User: The target is an ATPase from Bacteroidota, possibly a single domain of it: MKKLQFLVIGKNQEILETLQRIIENNEGWQAEIQNDEALCYQYIEENQVDIVLLSSGLEEEFEKEIKVFCENSGKEIKVIDHYGGGSGLLKNEVYSLFPNLQP

The starting design is a 92-residue minibinder: GLVLKVRFGDRDFYLIFIPEFDKKTGRRIAVVIAKPADPNDPYREAYVELVIPFSDSPVELVRSFAEKVLKNPEYAEAYLVKNPDDYEILEQ

Where is the site?

Expert: On the target, it spans a helical face bearing E14, I15, T18, L19, R21, I22 and N25, flanked by N12 and N26. It also takes in L53, S55, S56 and the glycine-rich stretch from H82 to N92. All structures and effects on binding here are computed predictions, not measurements.

User: Call the best design so far the template, beginning with this one. Would A46D+V48E hurt the binder's grip on the target?

Expert: The binder's A46 is in a loop and V48 in strand 4. Their contacts are unknown, because the starting design cannot be placed reliably on the target. Yes, the pair is predicted to weaken binding. This design's placement is also uncertain, and neither substitution can be blamed individually.

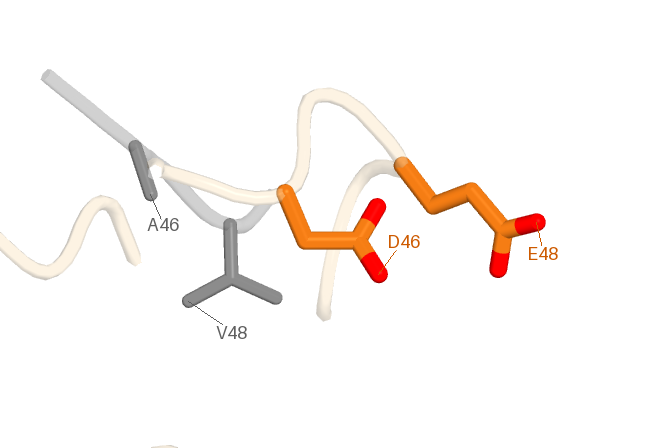
A46D+V48E, with the old binder overlaid on the new pose and no target residue near enough to draw; close-ups show old side chains in gray, new ones in orange and target residues in blue. These views use one predicted model apiece and draw its polar contacts as dashes; the description keeps to bonds found in a majority of the models.

User: Is K23I, in a binder loop, an upgrade over the template?

Expert: No, it's a predicted downgrade. A charged side chain becomes hydrophobic, but with neither version docking convincingly, no contacts explain the result.

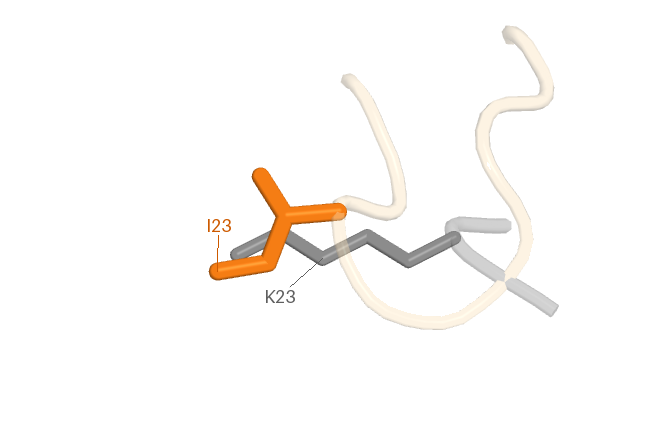
K23I, with the old binder overlaid on the new pose and no target residue within drawing range.

User: Would V31T, in the binder's strand 3, help or hurt?

Expert: Hurt, according to the prediction. Threonine keeps valine's shape but adds a hydroxyl, which might suit a nonpolar setting poorly. The pose remains unsettled, so that is tentative.

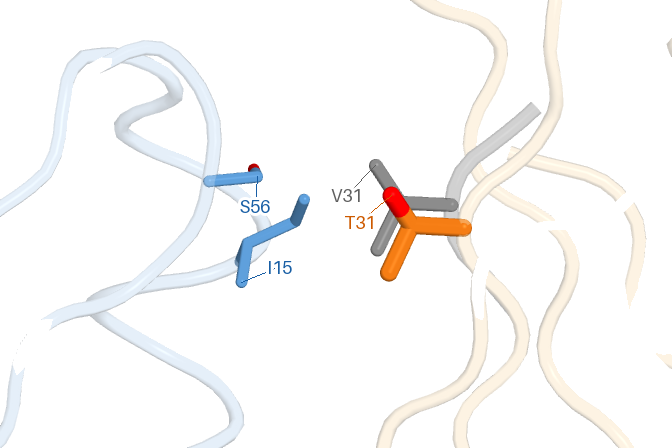
V31T beside target I15 and S56.

User: Does I16D, in strand 2, weaken the interaction?

Expert: Yes, it weakens the modelled interaction, so the starting design remains the template. Aspartate generally suits strands poorly, though there is again no dependable pose to interpret.

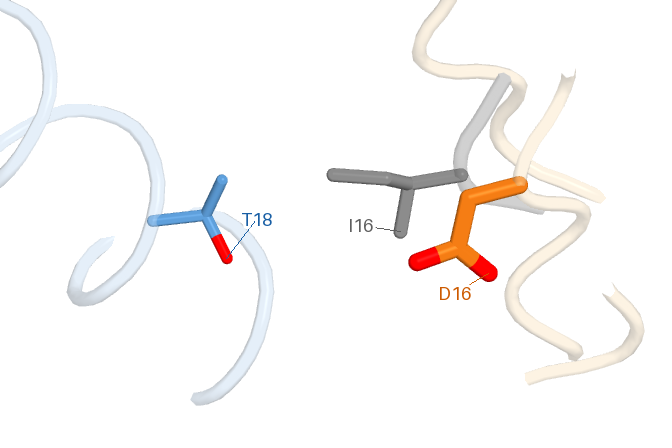
I16D beside target T18.

User: Does the loop substitution R44W lose or gain affinity?

Expert: It gains predicted affinity and becomes the template. The binder now takes a definite position, yet its W44 makes no consistent contact with the target. The benefit may be indirect, perhaps through the loop's shape.

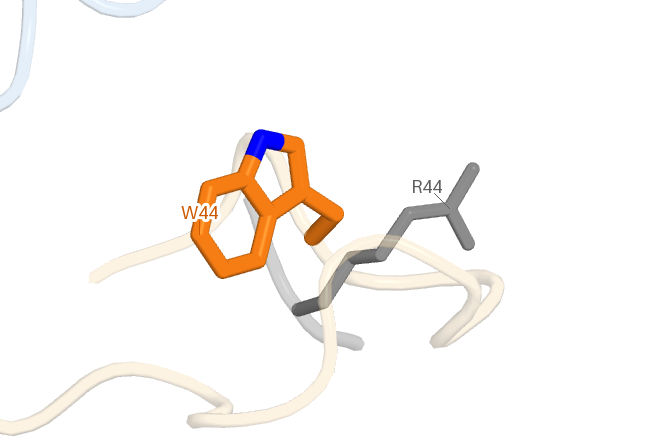
R44W, with no target residue close enough to show.

User: Could I18F weaken the interaction?

Expert: The binder's I18, in strand 2, rests against target E14 and I15. Weakening is unlikely; the substitution is expected to strengthen binding, and it is carried forward. F18 keeps both contacts and reaches target T18, which binder I16 stops touching. The larger ring probably covers the helix better. Elsewhere, binder E45 gains a salt bridge to target K91, and binder Y75 a hydrogen bond to the backbone of target G85.

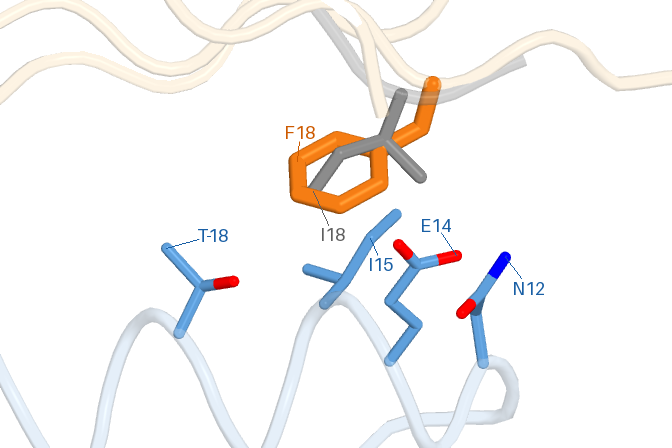
I18F among target N12, E14, I15 and T18.

User: Would I33T hurt the binder's grip?

Expert: The binder's I33, in strand 3, sits against target T18 and L19. Yes, predicted binding falls sharply, and I33 stays. The design no longer docks reliably, suggesting that threonine is too small or too polar for this largely hydrophobic patch.

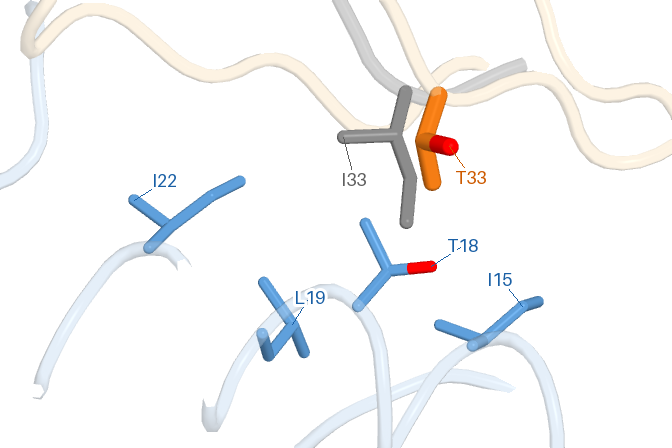
I33T facing target I15, T18, L19 and I22.

User: Is E20F+E74K an upgrade?

Expert: The binder's E20, in strand 2, touches and hydrogen-bonds to target N12, while its E74, in helix 2, has no regular partner. No, it's a large predicted downgrade, and the template stands. The pose becomes uncertain. Phenylalanine cannot make E20's hydrogen bond, but the charge reversal at 74 could matter too.

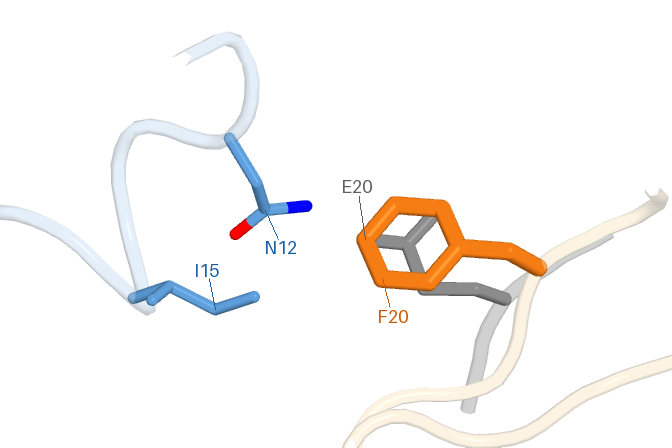
E20F beside target N12 and I15.

User: Would K35E+E45G help or hurt?

Expert: The binder's K35, in strand 3, touches target I22. Its loop residue E45 lies against target N26, W29 and K91, forming a salt bridge with that lysine. The pair is predicted to help, and both join the template.

E35 keeps the I22 contact and forms a salt bridge with target R21, while G45 trades the glutamate's contacts for a backbone hydrogen bond to target N26. Binder W44 and Y75 gain hydrogen bonds to target K91 and S87, respectively, though binder G1 loses its bond to target E14, and F18 leaves target T18. Better charge matching and a more flexible loop are both plausible causes.

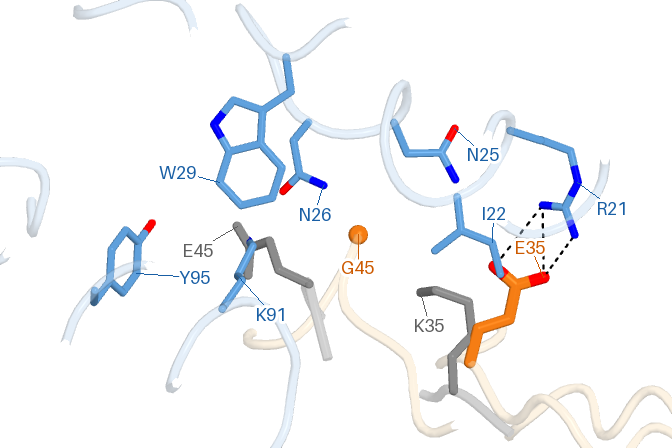
K35E+E45G with target residues including R21, I22, N26, W29 and K91.

User: Does G45P weaken the interaction?

Expert: It replaces the glycine whose backbone bonds to target N26. Yes, the computed interaction weakens, so G45 stays. Proline touches N26 but loses the hydrogen bond, and new contacts elsewhere, including a bond from binder Y47 to target H82, do not compensate. Its rigid ring may prevent a backbone shape that glycine allows.

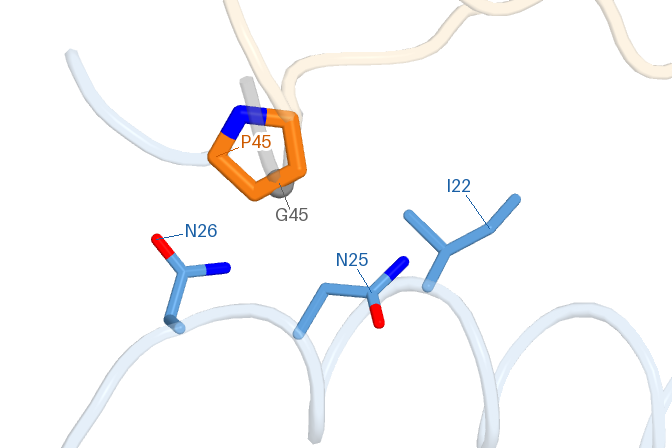
G45P near target I22, N25 and N26.

User: Does Y43R lose or gain affinity?

Expert: The binder's Y43, in the same loop, leans on target L89. Neither gain nor loss is predicted, and the template is unchanged. Arginine only grazes target K91. Binder E74 picks up contact with target L89, while binder Y75 lets go of target S87. The ring at 43 seems dispensable.

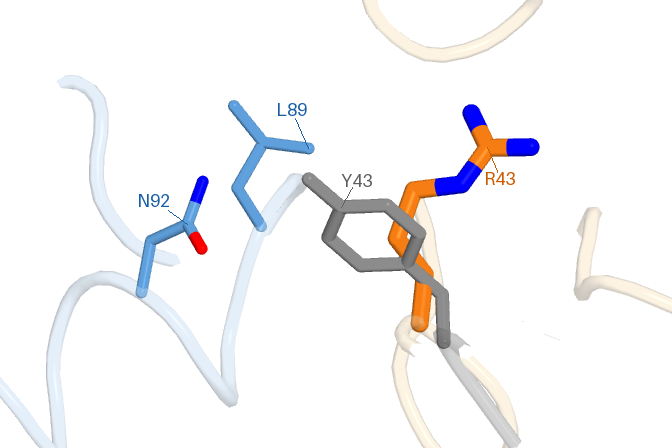
Y43R near target L89 and N92.

User: Could A46D alone weaken the interaction?

Expert: The binder's A46 now touches target K91. Weakening is unlikely; predicted binding strengthens, and this becomes the template. D46 nestles against target L89 and L90 and hydrogen-bonds to the backbone of L90 and K91. A carboxylate is a good partner for backbone NH groups, which probably explains the gain. Binder L50 and E74 also gain contacts along this target stretch, though binder Y79 leaves L89. The earlier loss with A46D+V48E may therefore reflect V48E or the different template.

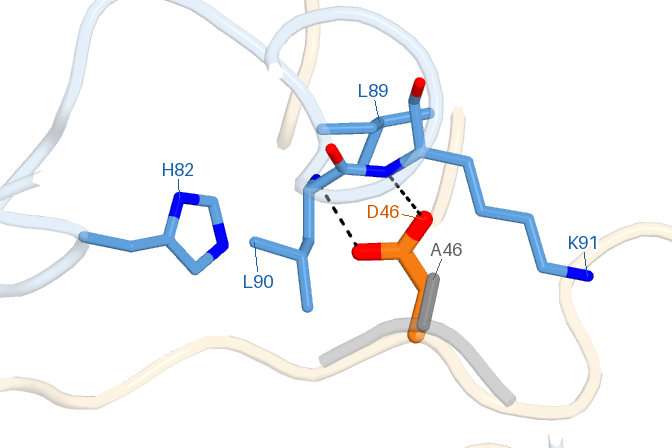
A46D with target H82, L89, L90 and K91.

User: Would G45V hurt the binder's grip?

Expert: The binder's G45 still bonds to target N26 through its backbone. Yes, binding is expected to weaken, and glycine is kept. Valine loses that bond and merely brushes target L89. Its neighbors shift too: binder Y43 leaves L89, and W44 moves from target N25 onto K91. As with proline, the loop seems to need glycine's flexibility or small size.

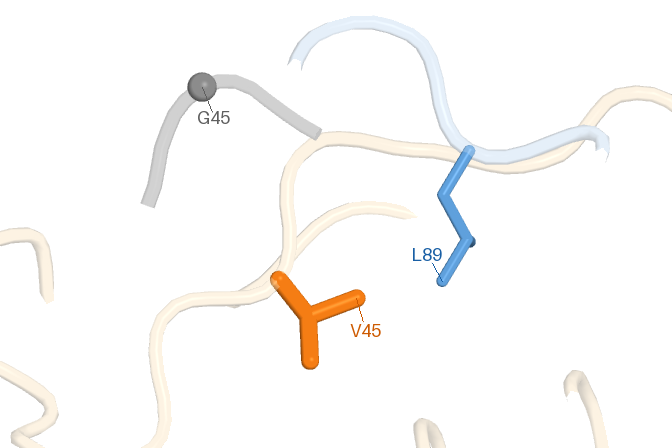
G45V near target L89, with the old binder overlaid on the new pose.

User: Is F18R+E35R an upgrade?

Expert: Binder F18 covers target E14 and I15, while binder E35 pairs with target R21 and touches I22. No, it's a steep predicted downgrade, and neither is kept. R18 touches target I15 and hydrogen-bonds to N12 but leaves E14. R35 retains I22 without the salt bridge, and binder Y47 and E74 lose contacts as well. Removing the ring, placing a positive charge near target R21, or both could be responsible.

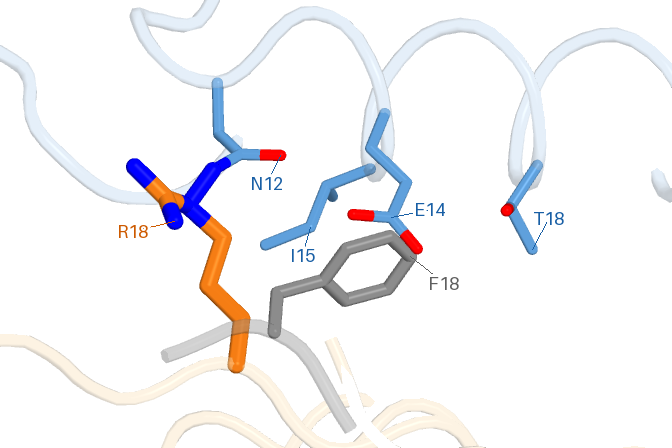
F18R among target N12, E14, I15 and T18.

User: Would I33L+E35H help or hurt?

Expert: Binder I33 now meets target I15, T18 and L19, and binder E35 meets target R21 and I22. Neither, really: predicted binding is about the same, so the template stays. L33 holds T18 and L19, while H35 holds I22 but loses the salt bridge. Leucine appears tolerable and the bridge not essential, although new hydrogen bonds from binder G1 and K23 to target E14 and G57 may offset some cost.

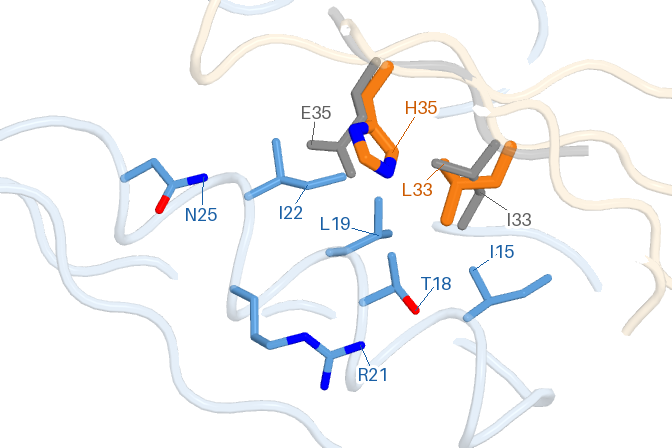
I33L+E35H along target I15, T18, L19, R21, I22 and N25.

User: Does I33E weaken the interaction?

Expert: It replaces the isoleucine lying on target I15, T18 and L19. Yes, the predicted interaction weakens greatly, and no trustworthy pose remains. Burying a charge there is probably costly. Together with the threonine and leucine designs, this suggests that position 33 needs a hydrophobic side chain.

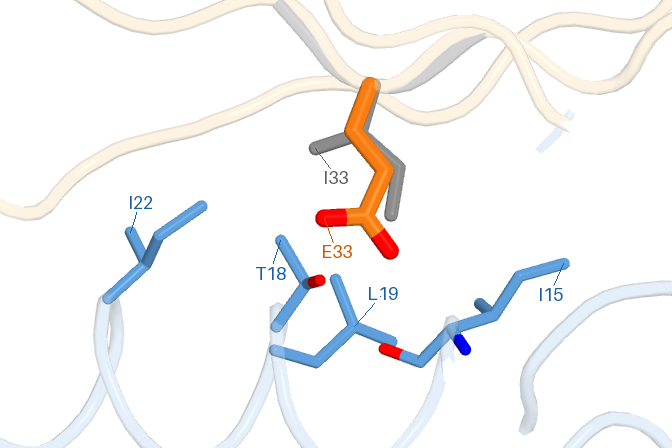
I33E with target I15, T18, L19 and I22, the variant overlaid on the earlier design's pose.

User: Which design is best overall?

Expert: The one carrying I18F+K35E+R44W+E45G+A46D, which has a confidently modelled interface and is predicted to bind far better than the start: GLVLKVRFGDRDFYLIFFPEFDKKTGRRIAVVIAEPADPNDPYWGDYVELVIPFSDSPVELVRSFAEKVLKNPEYAEAYLVKNPDDYEILEQ

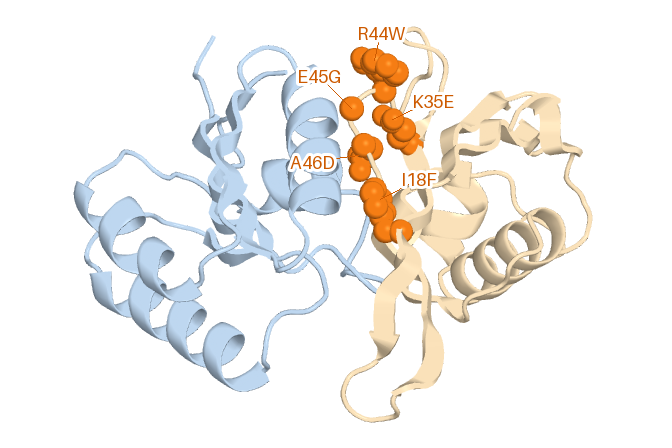
The whole final complex, with the target pale blue, the binder pale orange and side chains that differ from the start as orange spheres.

User: What does this target want from a binder?

Expert: The predictions favor a hydrophobic strand face against the target helix around I15, T18 and L19: an aromatic ring at binder position 18 and aliphatic side chains at 31 and 33. At its edges, binder E20 bonds to target N12, and binder E35 pairs with target R21, though that bridge looks replaceable.

In the binder's loop, they favor tryptophan at 44, glycine at 45 and aspartate at 46, the last meeting the target backbone at L90 and K91. Position 43 is more forgiving.

The modelled interface also uses residues not varied here. Binder Y47 lies among target L19, I22, L53, H82 and L90; binder E49 hydrogen-bonds to target S55, S56 and G84; and binder Y75 and A78 cover target L89.

The predictions argue against polar or charged residues at binder position 33, proline or valine at 45, and the pairs F18R+E35R and E20F+E74K.